Designing a minibinder against a PA2169 family four-helix-bundle protein

A phenylalanine, with its large aromatic ring, stood out on one helix of the target, a PA2169 family four-helix-bundle protein from a Hyphomonadaceae bacterium. Leucines and a valine continued this nonpolar stretch, and polar and charged residues bordered it. The binder was a minibinder of 89 residues. Every complex described here was predicted, and every effect on binding was judged by computation from those models, not measured.

Target sequence: MQASRDDIEALNDITKILIDGSALYQKAGELADDANASTAIADVTSERRALCSEFQNQVRTLGGDPADDGTVLGASHKGFMSLRSLVDNDTKTAVSEVERGEDYLRDEIKKRLEDKTLSPQVQAFLNDALSRIRSGHDRISALKRQYN

Starting binder sequence: QAEKLKEFLERFDKGDIDYPIELYFNLRKKGGTITKIILRIIKDENGNPILEVIFYFENGGKKIFDIESEEEAKEFLQILLKKIEELEQ

Co-folded model of the target and the binder:
């Protein structure tokens, strides 16, 4: 069964989001003053970079050209975090923006899963990604509650 | 200052923005003390509104941010309003 262009496109769409998110989370970890928050963000960053590599490998396996660059939207989100930190607590800003990024990533994967044109192989791959994102999101949400 | 910002936010929500506002306060941050913020609406080449935020620092420095997303602009203005209300207490 040949890999569809829809499979490759969906994987690359998410890959770009993972590239954007990893860069945002790295800056968030640098922004956070609290060692516990900085460490938790660094752990999620590392996990999202590993996930990004897995998406890129899946694209290669399907015969596609993996995305290796982010989007203009990702640059805007990093700019907003810098702006917010000027008037709000740095650690609270960092944790809140990571949680927002995780929510966006989750929602964009769910959108692609609603598209019935994806192969069962890619559907299973995306569902695995959702499970891993939920785990990381729970850790960030718990941390965010400490700063409310 | 909070009332001035509330009026700006109401105009922003209505899309009825003709002039900038200046907000004065002292907010200590790692990069210096912020003493003034200018908020204004500018247009991109396609006529889409952009919220421009200009920070002035006690040492004479400044930082300029252009927010193209309406949702992010509203979120920032709400965060700023909460902060100014805290400073005025």
């Amino acid at each position: 069964m040949q890999a569809s262009r829809d499979d490759i496109e969906a994987l690359n769409d998410i890959t770009k989001i993972l590239i954007d998110g990893s860069a945002l989370y790295q800056k968030a970890g640098e922004l956070a003053d609290d060692a516990n928050a900085s460490t938790a963000i660094a752990d999620v960053t590392s996990e999202r970079r590993a996930l990004c590599s897995e998406f890129q490998n899946q694209v290669r396996t399907l015969g596609g050209d993996p995305a290796d660059d982010g989007t203009v939207l990702g640059a805007s989100h990093k700019g907003f975090m810098s702006l917010r930190s000027l008037v709000d607590n740095d650690t609270k800003t960092a944790v809140s923006e990571v949680e927002r990024g995780e929510d966006y990533l989750r929602d964009e994967i769910k959108k692609r899963l609603e598209d019935k044109t994806l192969s069962p192989q890619v559907q299973a791959f995306l569902n695995d990604a959702l499970s891993r994102i939920r785990s990381g999101h729970d850790r960030i949400s718990a941390l965010k509650r400490q700063y409310n | 200052q909070a009332e001035k910002l509330k009026e700006f936010l109401e105009r922003f929500d209505k899309g009825d923005i003709d002039y900038p506002i200046e907000l004065y306060f002292n907010l200590r941050k790692k990069g210096g003390t912020i003493t003034k913020i200018i908020l204004r609406i500018i247009k991109d080449e396609n006529g889409n509104p952009i919220l421009e935020v200009i920070f002035y620092f006690e040492n004479g420095g400044k930082k300029i941010f252009d927010i193209e997303s309406e949702e992010e602009a509203k979120e920032f203005l709400q965060i700023l309003l909460k902060k100014i209300e805290e400073l005025e207490q």

The phenylalanine was target Phe80, and its nonpolar neighbours were Leu83, Leu86 and Val87. In the starting model, the binder covered them with side chains from its third and fourth strands, its second helix and its loops. At the rim, binder lysines paired with target aspartates, and a binder glutamate with target arginines. Each mutant was made from the best design so far, called the working design, and compared with it. All edits were in the binder.

The mutant I37Y + F65H scored far below the working design. Binder Phe65, on the fourth strand, had rested against target Ser82, Leu83 and Leu86, whereas Ile37, on the second strand, only grazed target Val87. The mutant could not be placed reliably, so its new contacts were unknown. Histidine is smaller and more polar than phenylalanine and may have suited the leucines poorly, but the bulky tyrosine could also have been responsible.

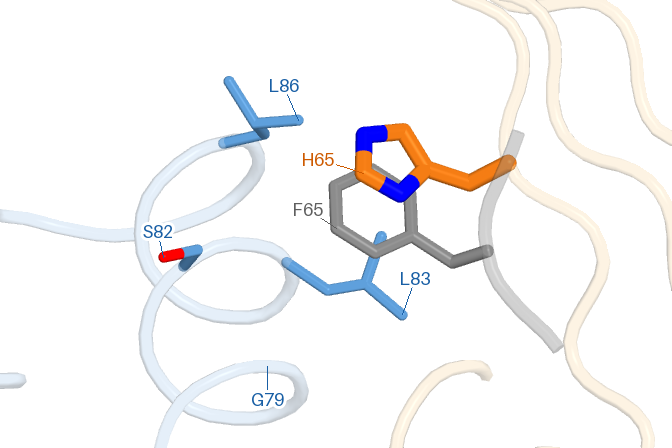
Binder edit F65H near target Ser82, Leu83 and Leu86, with the old side chain in gray, the new one in orange and target residues in blue. The close-ups each come from a single predicted structure, whose polar contacts are dashed; only those that persist from model to model count as bonds in the text.

F55I + F65I also scored far below the working design. Binder Phe55, on the third strand, had touched target Leu83, Leu86 and Val87, so it shared both leucines with Phe65. No dependable binding mode emerged. Isoleucine is nonpolar but lacks the reach and flat face of a ring, and shrinking both side chains together probably left the leucines poorly covered.

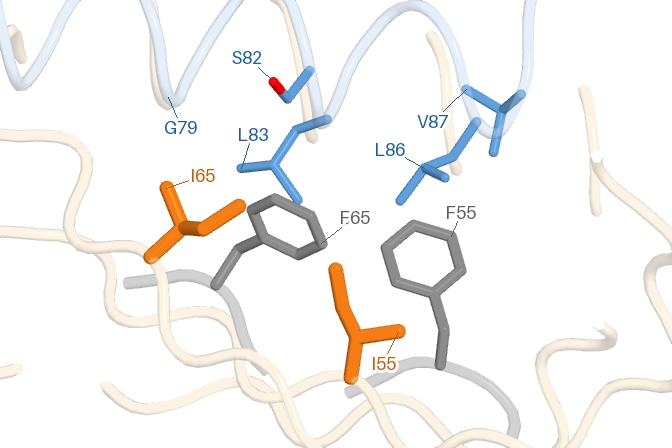
Binder edits F55I and F65I with target Ser82, Leu83, Leu86 and Val87.

With I37M + F65V, the design scored below the working design, a plain loss. The docking was again uncertain. Valine could hardly be expected to span target Ser82, Leu83 and Leu86 as the binder's ring had done, though the methionine's part was not separated out. Each replacement of Phe65 so far had come with another edit, so the case for a large ring was only suggestive.

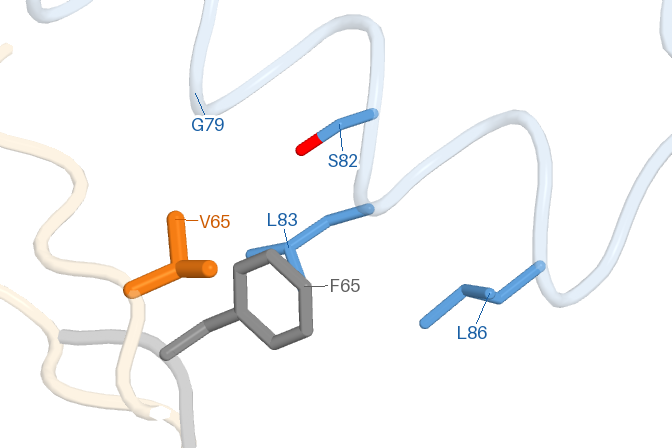
Binder edit F65V beside target Ser82, Leu83 and Leu86.

I34K + I37F scored well below the working design. Binder Ile34, in a loop, had leaned on target Leu86, and the mutant gave no trustworthy complex. A charged lysine is generally a poor partner for a leucine surface. The phenylalanine also added bulk at a position that hardly reached the target, where it might have disturbed the binder's own packing.

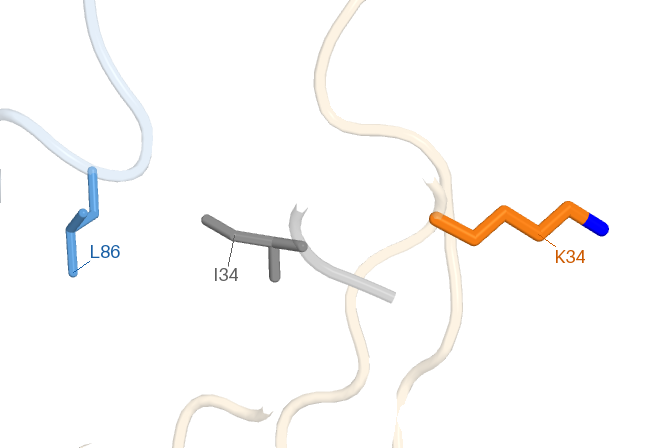
Binder edit I34K near target Leu86, with the mutant laid onto the earlier design's pose.

The loop mutant K29E + K30R scored far below the working design. Binder Lys29 had hydrogen-bonded to the backbone of target Ser85 and Asp88, lain against Leu86 and formed a salt bridge with Asp90. Binder Lys30 had paired with target Asp33 and Asp90. The mutant's position was unresolved, but the charge reversal seemed the likelier culprit. Arginine keeps the positive charge, whereas glutamate cannot donate those hydrogen bonds and would repel the aspartates.

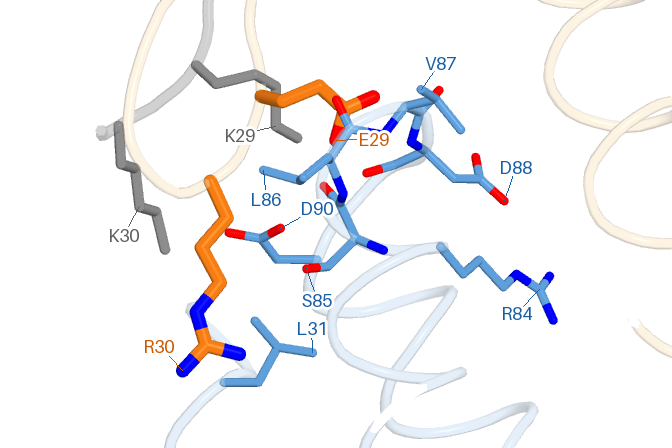
Binder edits K29E and K30R near target Ser85, Asp88 and Asp90, with the mutant superimposed on the earlier design's pose.

For E75W + I79E, the result was a score far below the working design. On the second helix, binder Glu75 had touched target Phe80 and made salt bridges with Arg84 and Arg100, while Ile79 lay against target Arg84 and Asp88. No reliable complex was predicted. Tryptophan removed the charge that suited the arginines, and the new glutamate may have brought a negative charge too near Asp88.

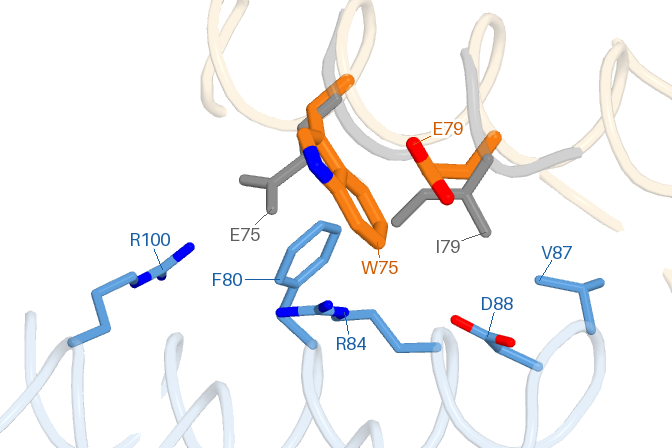
Binder edits E75W and I79E with target Phe80, Arg84, Asp88 and Arg100.

F65Y + E72F scored above the working design and replaced it. Binder Tyr65 kept a ring against target Leu83 and Leu86 and added a hydrogen bond to Ser82. On the second helix, Glu72 had contacted only target Phe80, but Phe72 reached Ser76 and His77 as well. Binder Glu75 also settled against target Arg100 and was no longer close to the like-charged Glu97. An aromatic partner plausibly suited Phe80 better than a carboxylate did, although either edit could have contributed.

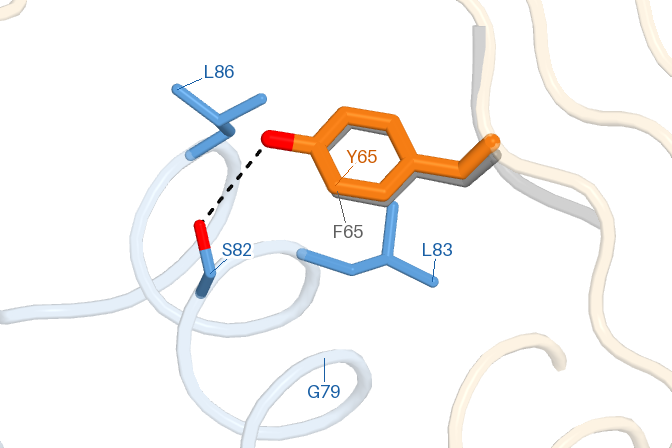
Binder edit F65Y with target Ser82, Leu83 and Leu86.

K29F + F76V scored far below this new working design. Binder Phe76, on the second helix, had been in contact with target Phe80, Leu83 and Val87. The mutant had no credible docked position. Valine offered much less surface to the nonpolar stretch, and a phenylalanine could supply neither the hydrogen bonds nor the salt bridge of binder Lys29. Either loss might have been enough.

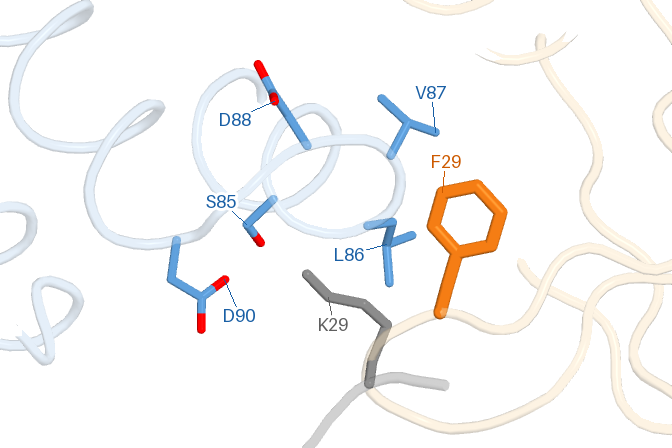
Binder edit K29F near target Ser85, Leu86, Asp88 and Asp90.

E75A + F76L likewise scored far below the working design. Binder Ala75 still touched target Phe80 but lost Arg100, and Leu76 held on to Leu83 while losing Phe80 and Val87. Other contacts went too: binder Lys30 with target Asp90, Val53 with Leu83, and the hydrogen bond from Tyr65 to Ser82. Such scattered losses suggested that the smaller side chains had changed how the whole binder sat.

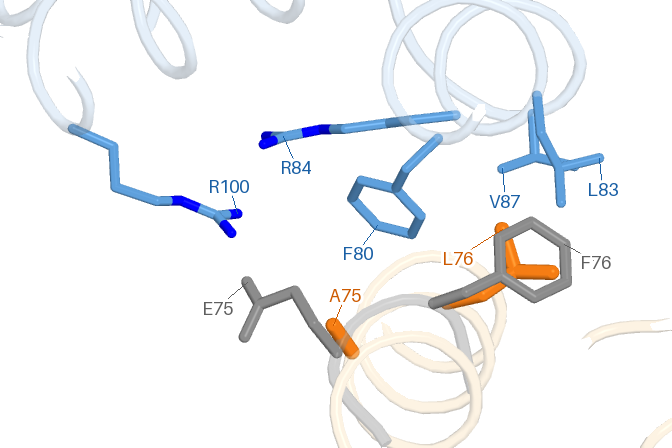
Binder edits E75A and F76L with target Phe80, Leu83, Val87 and Arg100.

L27I + S69N scored above the working design, and both loop edits were carried forward. Binder Leu27 had by then only brushed target Leu86 and Val87, whereas Ile27 made firm contact with Val87. Binder Ser69 had no consistent partner, and Asn69 lightly touched target Leu73 and Ser76. A better fit at Val87 may have helped, but there were costs. Binder Lys30 lost target Asp90, Tyr65 lost its hydrogen bond, and Glu75 lay less closely against Arg100 and nearer Glu97. The contacts therefore explained the gain only in part.

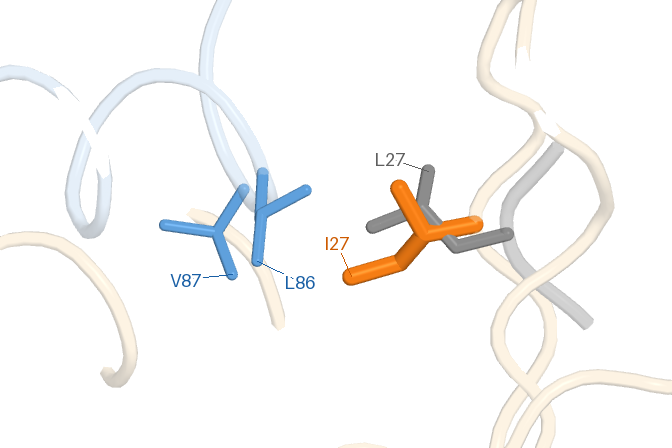
Binder edit L27I beside target Leu86 and Val87.

The mutant I27V + F76V scored far below the working design. Binder Val27 made no lasting contact, and Val76 retained target Phe80 and Leu83 but not Val87, so both edits withdrew from the same valine. Binder Lys30 also lost target Asp33, and a new salt bridge from Glu75 to target Arg84 did not compensate. Every mutant that shrank Phe76 had now fallen steeply, which pointed to its importance without isolating it.

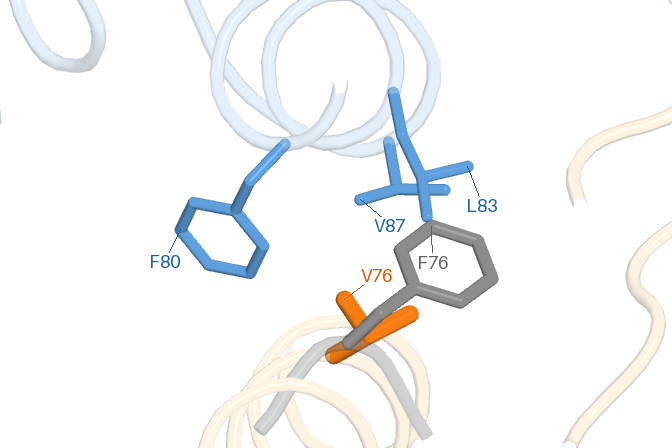
Binder edit F76V with target Phe80, Leu83 and Val87.

F55I + F72H scored a long way below the working design. Binder Ile55 kept target Leu83 and Leu86 but missed Val87. Binder His72 stayed against target His77 and Phe80 and hydrogen-bonded to His77, but lost Ser76. Elsewhere, binder Ile27 left target Val87, Lys30 left Asp33 and Tyr65 left Ser82, while Glu75 paired with Arg84. The added polar contacts apparently did not make up for the lost coverage.

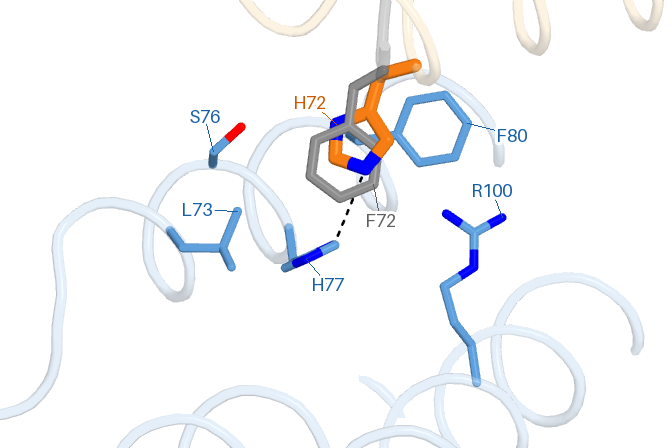
Binder edit F72H with target Ser76, His77 and Phe80.

F25I + I67V scored above the working design and took its place. Neither phenylalanine nor isoleucine at binder loop position 25 had a steady contact with the target. On the fourth strand, binder Ile67 had rested on target Leu83, and Val67 only just reached it. The contacts did not explain the improvement, and a subtle change in the binder's own packing was only one possibility.

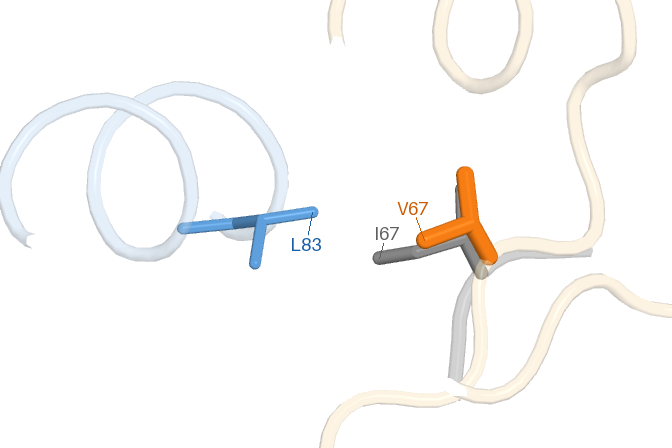
Binder edit I67V next to target Leu83.

F57W + Y65F scored about level with the working design and was not kept. On the third strand, binder Trp57 reached target Leu86, where Phe57 had made no regular contact. Binder Phe65 touched target Ser82, Leu83 and Leu86 just as Tyr65 had. Since the tyrosine's hydrogen bond was already gone, this fitted the idea that the ring mattered more than its hydroxyl.

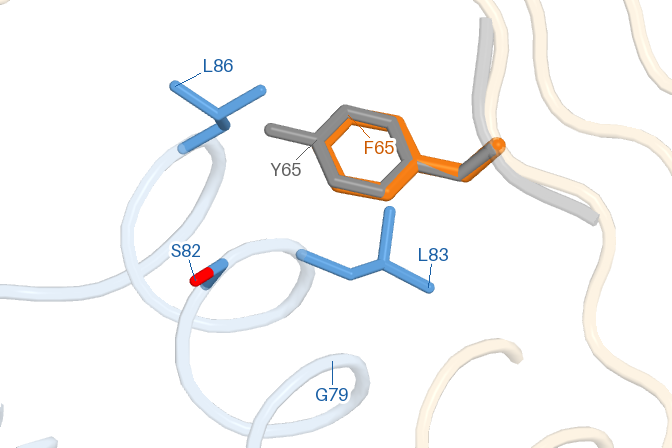
Binder edit Y65F with target Ser82, Leu83 and Leu86.

With I79L + L80A, the score was essentially unchanged, and the working design stayed. Binder Leu79 kept target Arg84 but lost Asp88. Further along the second helix, binder Leu80 had lain against target Val87, which Ala80 merely skimmed, and binder Ile27 lost that valine too. This edge seemed able to tolerate some thinning, perhaps because binder Phe55 and Phe76 remained in place.

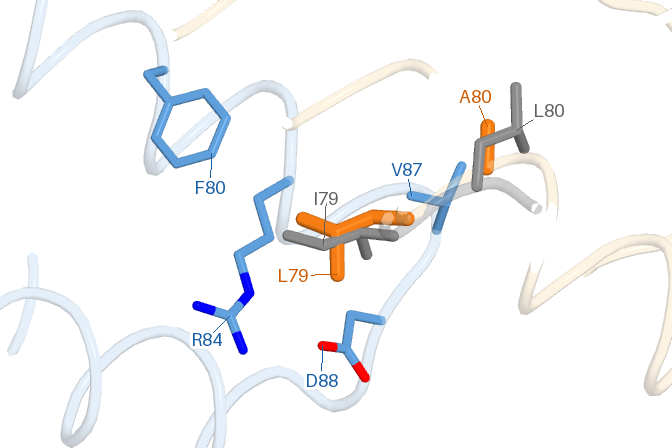
Binder edits I79L and L80A with target Arg84, Val87 and Asp88.

F55I + I79F scored on a par with the working design and was set aside. Binder Ile55 touched only target Leu86, and Tyr65 lost Ser82. Binder Phe79 kept target Arg84 and exchanged Asp88 for Phe80. The new aromatic contact may have offset the smaller side chain at position 55. In any case, F55I was not always costly, so its partner edits probably shared in the earlier drops.

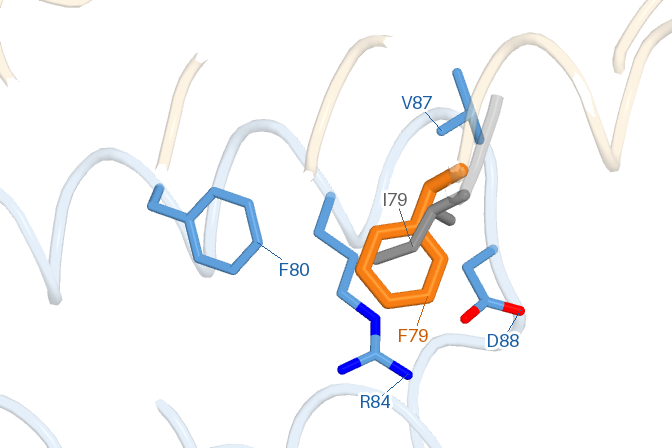
Binder edit I79F with target Phe80, Arg84 and Asp88.

K30L + L80Y scored far below the working design. Binder Leu30 lost the lysine's salt bridge with target Asp33 and found no other partner, while binder Tyr80 contacted target Val87 as the leucine had. The missing charge pair was the visible change and a plausible cause, though strain from the larger tyrosine could not be excluded.

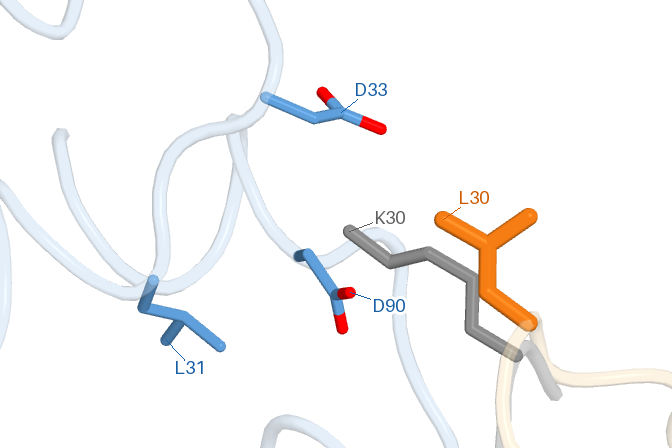
Binder edit K30L near target Asp33 and Asp90.

The best design overall was the one reached with F25I + I67V. It carried F25I + L27I + F65Y + I67V + S69N + E72F, scored far above the starting design and had a confidently predicted interface.

Final binder sequence: QAEKLKEFLERFDKGDIDYPIELYINIRKKGGTITKIILRIIKDENGNPILEVIFYFENGGKKIYDVENEEFAKEFLQILLKKIEELEQ

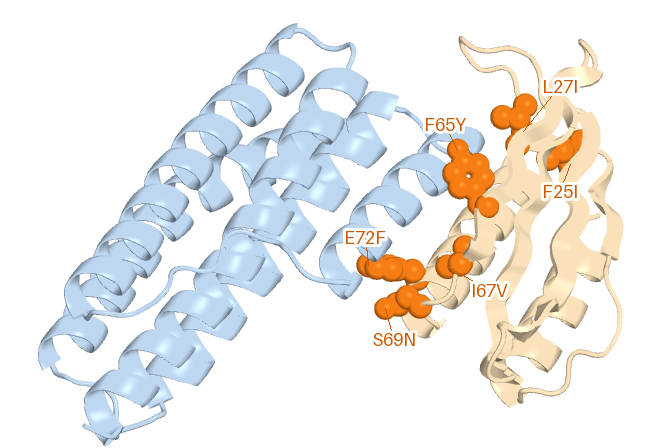
The whole final complex, with the target in pale blue, the binder in pale orange and side chains that differ from the start as orange spheres.

Because all edits came in pairs, the preferences of single positions remained inferences. The predictions favored broad nonpolar cover over target Phe80, Leu83, Leu86 and Val87. That meant phenylalanine at binder position 76, phenylalanine or tyrosine at 65, and phenylalanine at 72 reaching toward target Ser76 and His77. Binder Phe55, Ile27, Ile34 and Val53 completed the cover, and positions 79 and 80 accepted some nonpolar alternatives.

At the rim, the predictions favored complementary charge: binder Lys29 for target Asp90 and the nearby backbone, Lys30 for Asp33, and Glu75 for Arg100. They argued against shrinking the rings at 65 and 76, putting histidine or charged residues over the nonpolar stretch, and removing or reversing the rim charges.